Engineer: The target is a LuxR C-terminal-related transcriptional regulator from Paenibacillus: MTEPIHVLLVSDHDICLNELASFLRIQPDFIIHPANIGKEAKRLLLQEPLSVGVLGFELITPFYAGLEIAMELLAVKPIRLILLTSMDEREAILDAFTIGVLNIVDKASYKDIPNAIWEAHRNQISIHPSAAALLRQEVSRLRQAELQRMLTPSEKLVLDLLIQGYTRKQIAEALNVTLNSVKFHVRGLIKKIGGKSGREAVRRGKSRGYPYS

The starting antibody Fv, numbered sequentially along each chain, is: VH: EVQLQESGPSLVKPSQTLSLTCSVTGDSANILSISWIRKFPGNKLEYMGYITKNGKTYYHPSLKSRISITRDTSKNQHYLQLSSVTTEDTATYYCANGSLPYWGEGTLVTVSA VL: DIVLTQSPATLSVTPGDSVSLSCRASQSLPFMLHWYQQKSHESPRLLIKYGYILESGIPSRFSGSGSGTDFTLSINSVETEDFGMYFCQQQSSDTMTFGGGTKLEIK

Here is the predicted structure of the unmutated complex.
């Protein structure tokens, strides 16, 4: 016998609040607390034993009401938030995760929301497929940006050639430098990226998103 | 990866309509809204308005009677029109992604007789 | 409309100094405040979003703090490339507004 899950549901006029609430109420274990505005949502957060919040908002305008409400709620207390939205604004989706939204579900996949609520309630952290590709791309981009910031111009040149399969001798010839100079740069790469060798530094550089063609 | 570039005339006469184009290139499939911002002499920035992927517009109230923002999604171009300009409309005009992480290079428009 | 007041208007410093730039809002903001840098002949560059989150690629010497009506951009050990204009911007309700800017210049 499971205790009921108290769910905050916040939606703007572009998502029918009553239709989504009626859909979620099909789950007999859910108690749905609907709200139209952030003030009402904060009141419910303070007064009810809310476990999970579902925010149904569009992120297609420069005024991301869903992110604003998410930040306001999280400032009151840590609630597990799921954003139900269109996946059109890449940067806003990424910002949602950064500010503390646990999961983001595309509106076309709204039938997955009951399972997302269950996972959030049980502290089973998952990423819905609709957001997964964006996150993988962002992790790769962040690692590449970090490496480019950390590496000297010479180290970047050497890493590029190592990724292309050049030996240290070939790199020395291509860059018109001594083999010892190449070895010095490889040690620098290993120091900054990690690993035991140039080969392992190349592997780690690729996994951090340094250029691959 | 997203690149925005403003284009249009650098000189406009008072009472005419200022018309600018924002061209979006690169990995732009996810840019669905464009904002217009201008910087006056003296470094004051003014948010002018935006257009969403669905064609819905928002205009700053001070400009609402004179501004039009439109787009052509087949060309990845967005357009700003500002009617009845005066010398006070002299500024550098920028287009930007709706959340403002990506800005165009800006184009200086001078309004003078 | 929400008015953002930046102070000081100009801040003259020597490289290596640590500085703080102020942005005050006419009403309380729900963390929807961002910081931009604009160097001469360049477009604005986003530094800090949502009051405190560092944009990717921005050096860690930049940080943001504050909430409500008072927000601060801090630069720990100013470098020569940091000189230029700094703007705060709010993204709340149905408008966006910018502060008047702070010019960071070499002493």
């Amino acid at each position: 016998m499971t205790e009921p899950i108290h769910v905050l549901l916040v939606s703007d006029h572009d998502i029918c609040l009553n239709e989504l609430a009626s859909f979620l109420r099909i789950q007999p274990d859910f108690i749905i607390h609907p709200a139209n505005i952030g003030k009402e949502a904060k009141r419910l957060l303070l007064q009810e034993p809310l476990s999970v919040g579902v925010l149904g908002f569009e992120l297609i305008t420069p005024f991301y009401a869903g992110l604003e409400i998410a930040m306001e709620l999280l400032a009151v207390k840590p609630i597990r938030l799921i954003l139900l939205t269109s996946m059109d604004e890449r940067e806003a989706i990424l910002d949602a995760f950064t500010i503390g939204v646990l999961n983001i579900v595309d509106k076309a996949s709204y039938k997955d929301i009951p399972n997302a609520i269950w996972e959030a309630h049980r502290n089973q952290i998952s990423i819905h497929p609709s957001a997964a590709a964006l996150l993988r791309q962002e992790v790769s981009r962040l690692r590449q940006a970090e490496l480019q910031r950390m590496l000297t111009p010479s180290e970047k040149l050497v890493l590029d050639l190592l990724i292309q399969g050049y030996t240290r001798k070939q790199i020395a010839e291509a860059l018109n430098v001594t083999l010892n100079s190449v070895k010095f740069h490889v040690r620098g790469l290993i120091k900054k990226i990690g690993g035991k060798s140039g080969r392992e530094a190349v592997r780690r550089g690729k996994s951090r998103g340094y250029p691959y063609s | 990866e997203v690149q925005l570039q403003e284009s249009g005339p650098s000189l406009v006469k008072p009472s005419q309509t200022l018309s600018l184009t924002c061209s979006v290139t690169g990995d732009s499939a996810n840019i669905l809204s464009i904002s217009w911002i201008r910087k006056f002499p003296g470094n004051k920035l003014e948010y002018m308005g935006y257009i969403t992927k669905n064609g819905k517009t928002y205009y700053h109230p001070s400009l609402k009677s004179r501004i039009s923002i439109t787009r052509d999604t087949s060309k990845n171009q967005h357009y700003l029109q500002l009617s009845s300009v005066t010398t006070e409309d002299t500024a550098t005009y920028y287009c930007a992604n709706g959340s403002l992480p990506y800005w165009g290079e800006g184009t200086l428009v001078t309004v003078s007789a | 409309d929400i008015v953002l007041t930046q102070s000081p208007a100009t801040l003259s410093v020597t490289p290596g100094d640590s500085v703080s730039l102020s942005c005050r809002a006419s009403q309380s903001l729900p963390f929807m405040l961002h910081w931009y840098q604009q160097k001469s002949h360049e477009s604005p560059r986003l530094l800090i979003k949502y009051g405190y989150i560092l944009e990717s690629g921005i050096p860690s010497r930049f940080s943001g703090s504050g909430s409500g009506t008072d927000f601060t951009l801090s630069i720990n050990s100013v470098e020569t490339e940091d000189f230029g204009m700094y703007f705060c911007q709010q993204q709340s309700s149905d408008t966006m507004t910018f502060g008047g800017g702070t010019k960071l210049e070499i002493k």

Analyst: All structures and binding effects here are computed estimates that await experimental testing.

Engineer: What happens with heavy Y50F and light M32T/D94Y?

Analyst: The variant is predicted to impair binding severely. In the starting design, heavy Y50 in CDR-H2 rests against the target loop at T61, P62 and F63, light M32 lies against target E68, and light D94 grazes target F63. The changes remove a hydroxyl, shorten a flexible side chain and replace an acid with a bulky ring. No reliable pose emerges, and the blame cannot be divided among them.

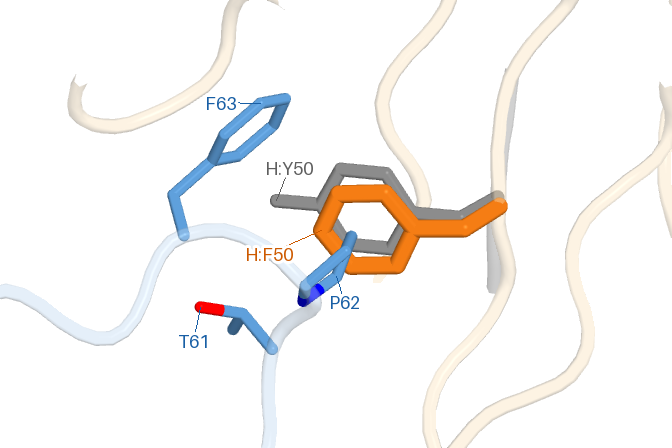
Heavy Y50F, overlaid on the parent pose beside target T61, P62 and F63, with the old side chain gray, the new one orange and target residues blue. Here and below, any dashes link polar atoms that lie close in one sampled model; some don't hold up in repeat predictions, and the text doesn't count them.

Engineer: And heavy S33A alone?

Analyst: It is a far poorer predicted binder, with no dependable pose. Heavy S33 in CDR-H1 only brushes target E89, so its contacts do not explain so large a loss. Alanine lacks just the hydroxyl, which suggests that a small polar group matters beside this acidic loop residue.

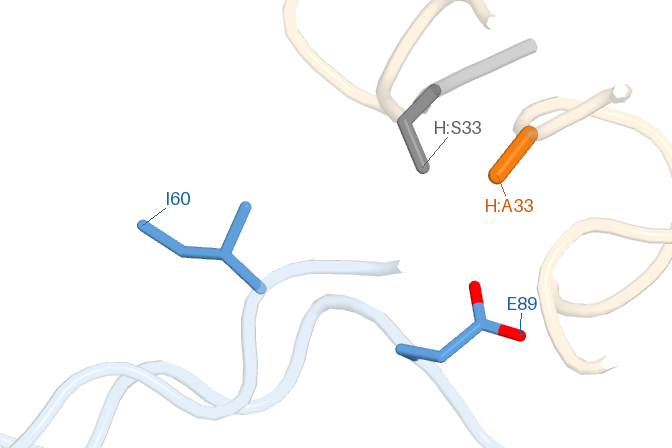
Heavy S33A with target I60 and E89.

Engineer: What does light K49M do?

Analyst: The model makes it much less likely to bind and cannot place it with confidence. Although light K49 is a framework residue, it lies against D95 on a target helix and forms a salt bridge with it. Methionine offers similar reach without the positive charge, so the lost charge pairing is the likely cause.

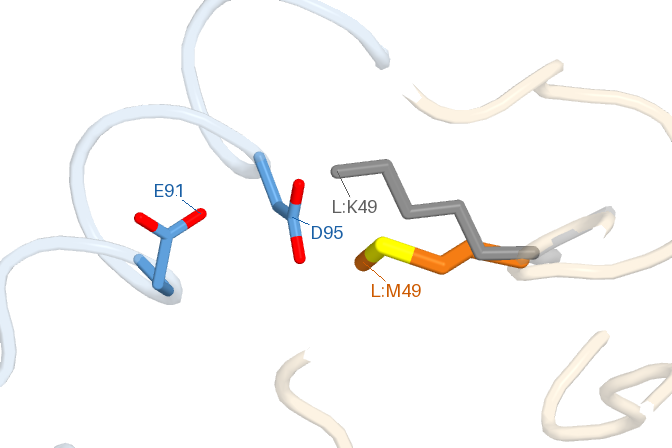
Light K49M, overlaid on the parent pose near target E91 and D95.

Engineer: How does light F31Y/G51A/S93R fare?

Analyst: This combination is predicted to improve binding and becomes the parent sequence. Light F31 in CDR-L1 covers target M71 and A75, while tyrosine keeps only M71. Light position 51 has no consistent contact either way, and R93 skims target E68 much as serine does.

Elsewhere, heavy Y58 now meets target P62, light M32 meets Y64 and light Y50 meets L67, while light Q91 loses its hydrogen bond to the target P62 backbone. The benefit may come from this wider packing, but no single change can be credited.

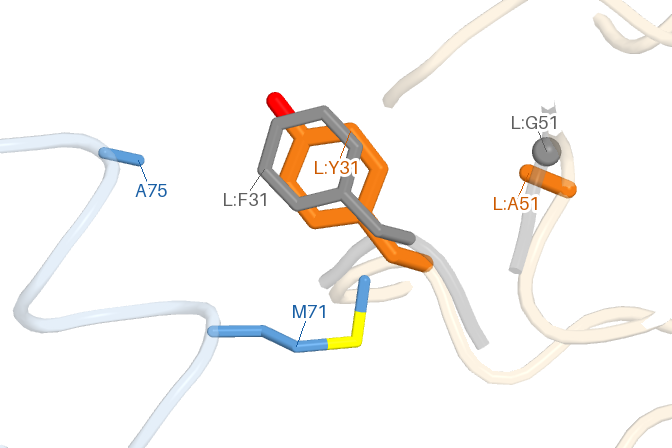
Light F31Y/G51A with target M71 and A75.

Engineer: What about heavy N30D with light Y50Q/S92Y?

Analyst: Together they are predicted to be very damaging, and the pose is uncertain. Light Y50 in CDR-L2 lies across target L67, M71 and D95 and hydrogen bonds to D95. Glutamine can make hydrogen bonds but has no broad ring to cover hydrophobic residues. That is a plausible cost, though the other changes may contribute: heavy N30 sits at the edge of target R90, and light S92 at the edge of E68.

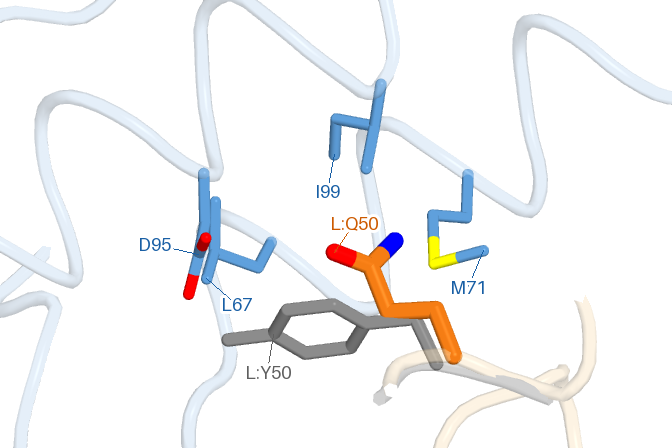
Light Y50Q, overlaid on the parent pose among target L67, M71, D95 and I99.

Engineer: Suppose light Y50Q comes with heavy S33K/S99G instead?

Analyst: Predicted binding again falls sharply, with no trustworthy pose. Besides losing the tyrosine, this variant puts a long lysine where heavy S33 grazes target I60 and E89. It also strips the side chain from heavy S99 in CDR-H3, which brushes target Y64 and E91. Light Y50Q is common to both setbacks, but heavy position 33 is already known to be sensitive.

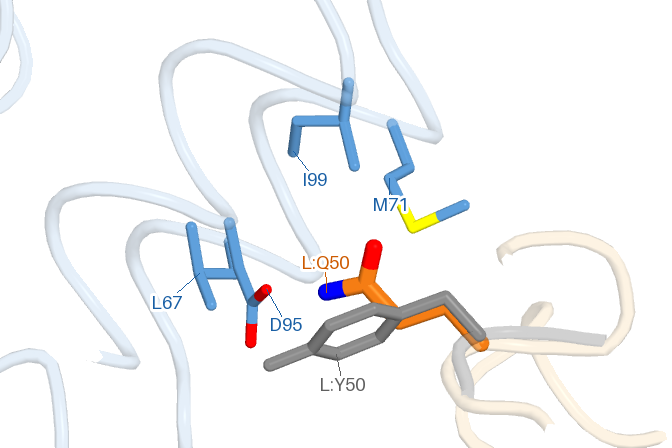
Light Y50Q from this variant, overlaid on the parent pose with target L67, M71, D95 and I99.

Engineer: What comes of heavy Y58I and light K49H/M96I?

Analyst: A much poorer predicted binder results, which the model cannot position reliably. Heavy Y58 and light M96 both press on target P62 in the parent sequence, and branched isoleucines may fit there less well. Histidine is shorter than lysine and mostly neutral, so it would probably weaken the salt bridge to target D95, in keeping with light K49M.

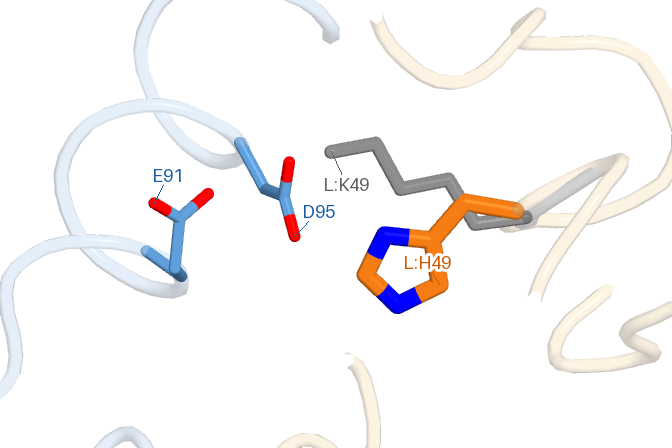
Light K49H, overlaid on the parent pose near target E91 and D95.

Engineer: And heavy G98P with light Y31D/D94E?

Analyst: These are predicted to impair binding heavily, leaving no credible pose. The backbone of heavy G98 hydrogen bonds to target Y64, and proline both restricts a backbone and removes its amide hydrogen. Light Y31D replaces a ring on target M71 with a negative charge near an acidic helix. Light D94E lengthens a side chain resting on target F63. Any of them could be responsible.

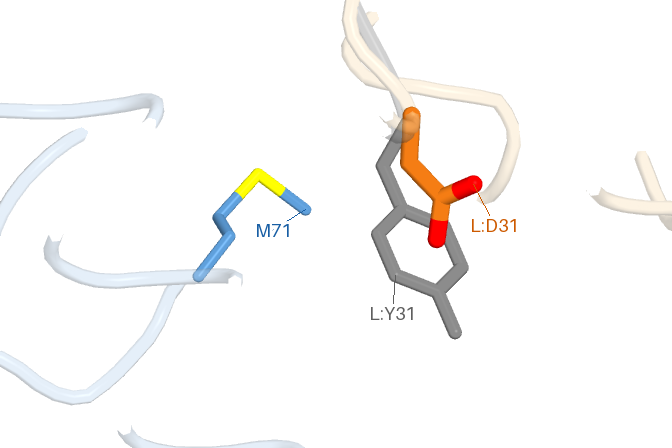
Light Y31D, overlaid on the parent pose beside target M71.

Engineer: How about heavy S99I/Y102R with light S92R?

Analyst: The variant is less likely to bind, by the model. Heavy I99 does settle against target F63 and Y64, and light R92 turns a glancing contact with target E68 into a salt bridge. However, heavy R102 loses the tyrosine's faint contact with target E91, and the pose shifts, moving heavy Y50 from target T61 to F63. Attractive local contacts need not add up to a better interface.

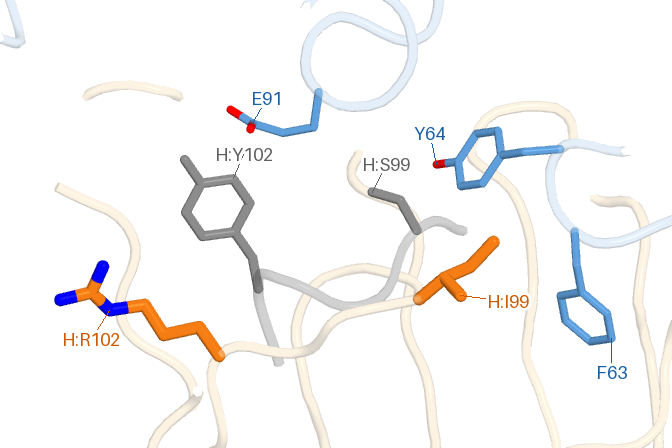
Heavy S99I/Y102R with target F63, Y64 and E91.

Engineer: What is the effect of heavy S33G and light Y31M/I53N?

Analyst: They are predicted to be damaging, and the antibody adopts a different pose. Heavy G33 has no lasting contact. Light M31 only skims target D12 and I37, away from the tyrosine's place on M71. Light I53 in CDR-L2 rests on target T98, whereas the polar asparagine ends up against G38. Together, the changes may remove groups that hold the original arrangement.

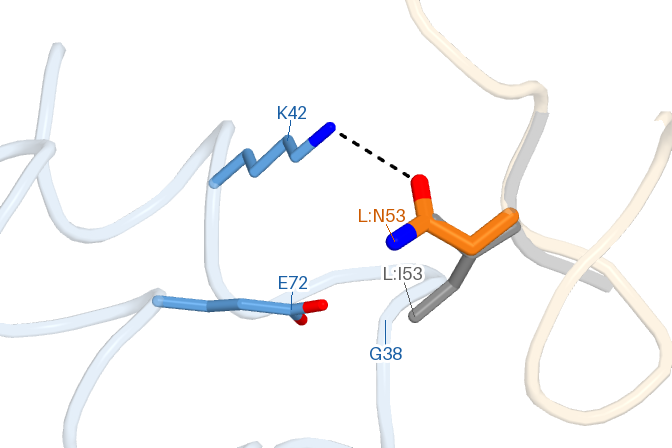
Light I53N, with the parent antibody overlaid on the new pose, near target G38, K42 and E72.

Engineer: What about heavy Y50M/K53R and light M32I?

Analyst: By the model, binding is far less likely, and no pose is convincing. In the parent sequence, heavy Y50 covers target T61 and P62, heavy K53 lies against D88, and light M32 spans Y64 and E68. The changes preserve hydrophobicity or charge but alter shape, so these sites may need a close fit, although none is tested separately.

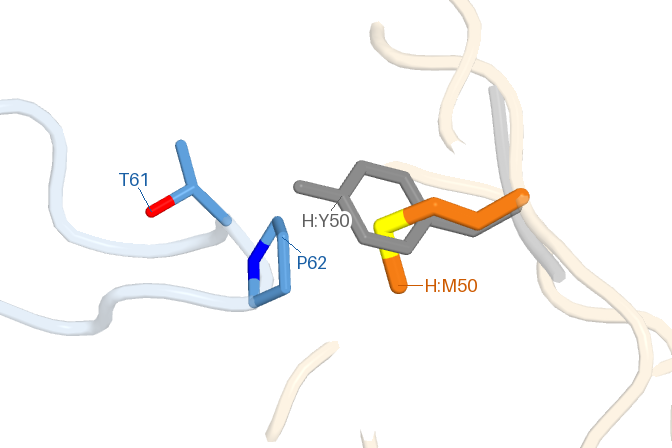
Heavy Y50M, overlaid on the parent pose beside target T61 and P62.

Engineer: How does light P30S do by itself?

Analyst: It is a better predicted binder and is carried forward. Light P30 in CDR-L1 sits against E68 and E72 on the target helix. Serine keeps that packing and adds a hydrogen bond to E72, which proline cannot donate, a likely source of the gain.

Other contacts rearrange too. Light Q91 regains its bond to the target P62 backbone, and heavy Y50 and S99 pick up target F63 and Y64, respectively. Meanwhile, heavy Y58 releases target P62, light M32 releases Y64 and light D94 releases F63.

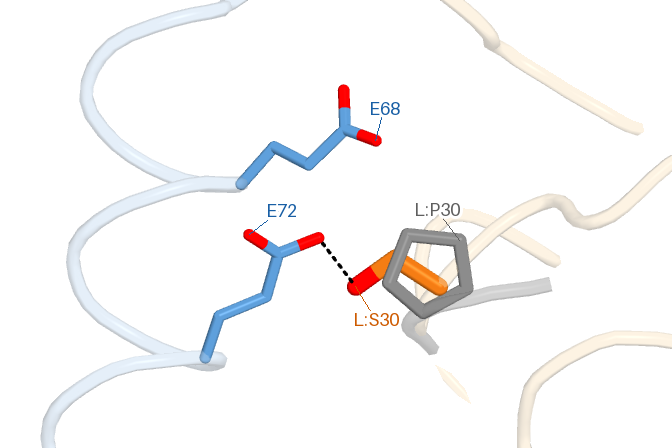
Light P30S with target E68 and E72.

Engineer: And next door, light L29G?

Analyst: That change is predicted to impair binding greatly. Light L29 scarcely reaches target E68, and glycine makes no stable contact. The pose shifts, bringing light M32 onto target L67. So little direct contact is lost that the leucine's role is probably to support the shape of CDR-L1.

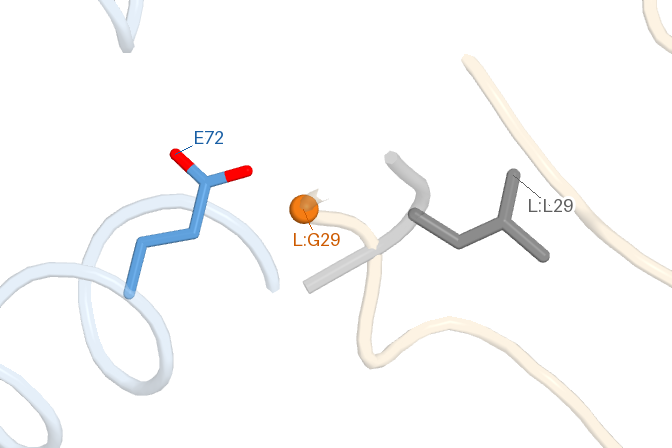
Light L29G, with the parent antibody overlaid on the new pose, near target E72.

Engineer: What about light L29V?

Analyst: Valine is predicted to be advantageous and enters the parent sequence. Like leucine, it just grazes target E68, but light S92 in CDR-L3 now hydrogen bonds to that glutamate. A smaller hydrophobic side chain may retain the support that glycine lacks while letting neighboring loops settle more favorably.

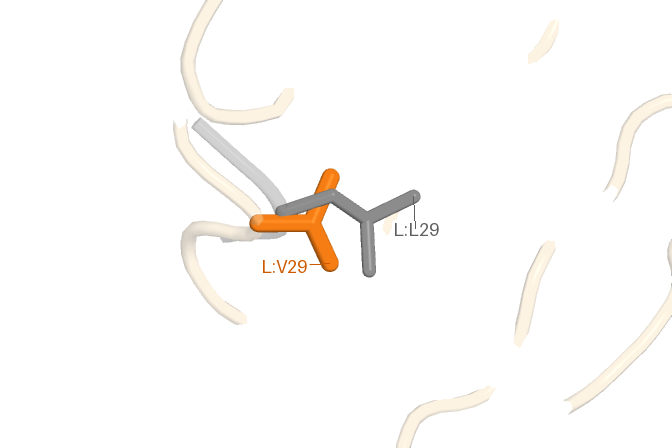
Light L29V, with no target residue close enough to be drawn.

Engineer: What follows from heavy S33Q and light K49N/Y52L?

Analyst: The variant is a far poorer predicted binder and lacks a reliable pose. Neutral asparagine cannot maintain light K49's salt bridge to target D95. Glutamine adds bulk where heavy S33 brushes target T61 and E89, and leucine replaces the light Y52 ring on target M71. Earlier single changes make the serine and lysine losses plausible culprits, but the leucine's share is unknown.

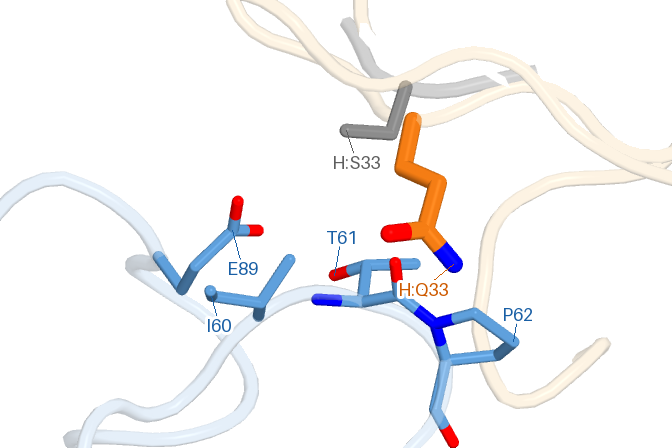
Heavy S33Q, overlaid on the parent pose near target I60, T61, P62 and E89.

Engineer: And light Y52W alone?

Analyst: It is predicted to impair binding. Light Y52 in CDR-L2 sits firmly against target M71, whereas tryptophan makes only marginal contact. Aromatic rings generally pair well with methionine, but the larger ring apparently fits this spot less well.

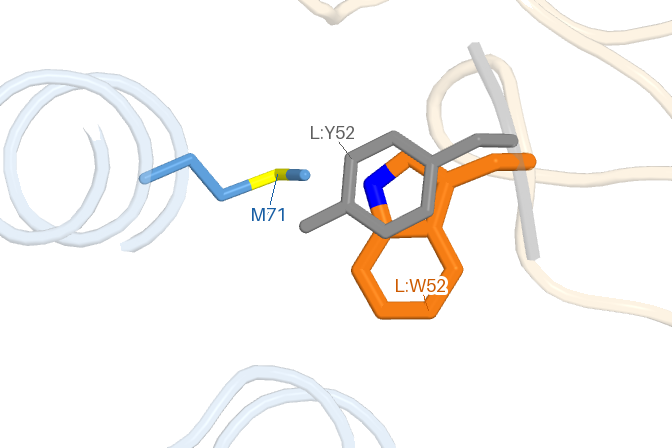
Light Y52W beside target M71.

Engineer: What happens with heavy N54K/Y58D and light T95P?

Analyst: This variant is more likely to bind, by the model, and is kept. Heavy N54 in CDR-H2 only brushes target D88, while the longer, positive lysine forms a salt bridge with it. Heavy D58 gives up the tyrosine's packing on target F63, and light P95 skims F63 as threonine does. Light M96 gains contact with target F63, and light Y31 with E72. The salt bridge is an appealing explanation, but it is not tested alone.

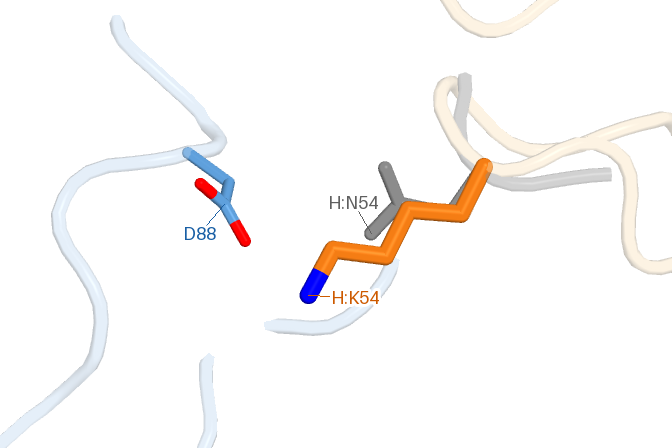
Heavy N54K beside target D88.

Engineer: Which design comes out best overall?

Analyst: That last variant, a far better predicted binder than the start, with a confidently modelled interface. It carries heavy N54K/Y58D and light L29V/P30S/F31Y/G51A/S93R/T95P.

Its sequence is: VH: EVQLQESGPSLVKPSQTLSLTCSVTGDSANILSISWIRKFPGNKLEYMGYITKKGKTDYHPSLKSRISITRDTSKNQHYLQLSSVTTEDTATYYCANGSLPYWGEGTLVTVSA VL: DIVLTQSPATLSVTPGDSVSLSCRASQSVSYMLHWYQQKSHESPRLLIKYAYILESGIPSRFSGSGSGTDFTLSINSVETEDFGMYFCQQQSRDPMTFGGGTKLEIK

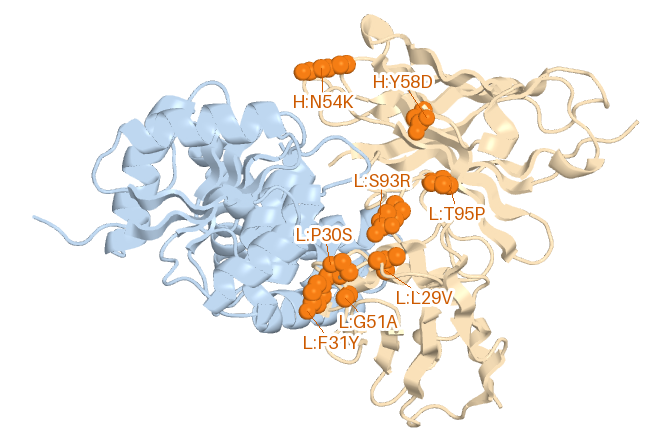
The final complex, with the target pale blue, the antibody pale orange and side chains that differ from the start as orange spheres.

Engineer: So what does this target want from a binder?

Analyst: The predictions favor positive charges and hydrogen-bond donors facing its acidic residues. Light K49 pairs with target D95, and heavy K53 and K54 meet D88. Hydroxyls link heavy S33 to target E89, heavy Y102 to E91, light S30 to E72 and light S92 to E68.

The target's hydrophobic surfaces suit rings and nonpolar side chains. Light Y31, Y50 and Y52 surround target M71, and light I53 covers T98 and I99. Heavy Y50 and light M96 hold the target loop around P62, aided by light Q91's bond to its backbone. At light position 29, a compact valine does best of those tried.

The clearest things to avoid are removing the charge at light K49, dropping the hydroxyl at heavy S33, putting glycine at light position 29 and enlarging light Y52 to tryptophan. Replacing either chain's Y50 also looks risky, though that evidence comes only from combined changes.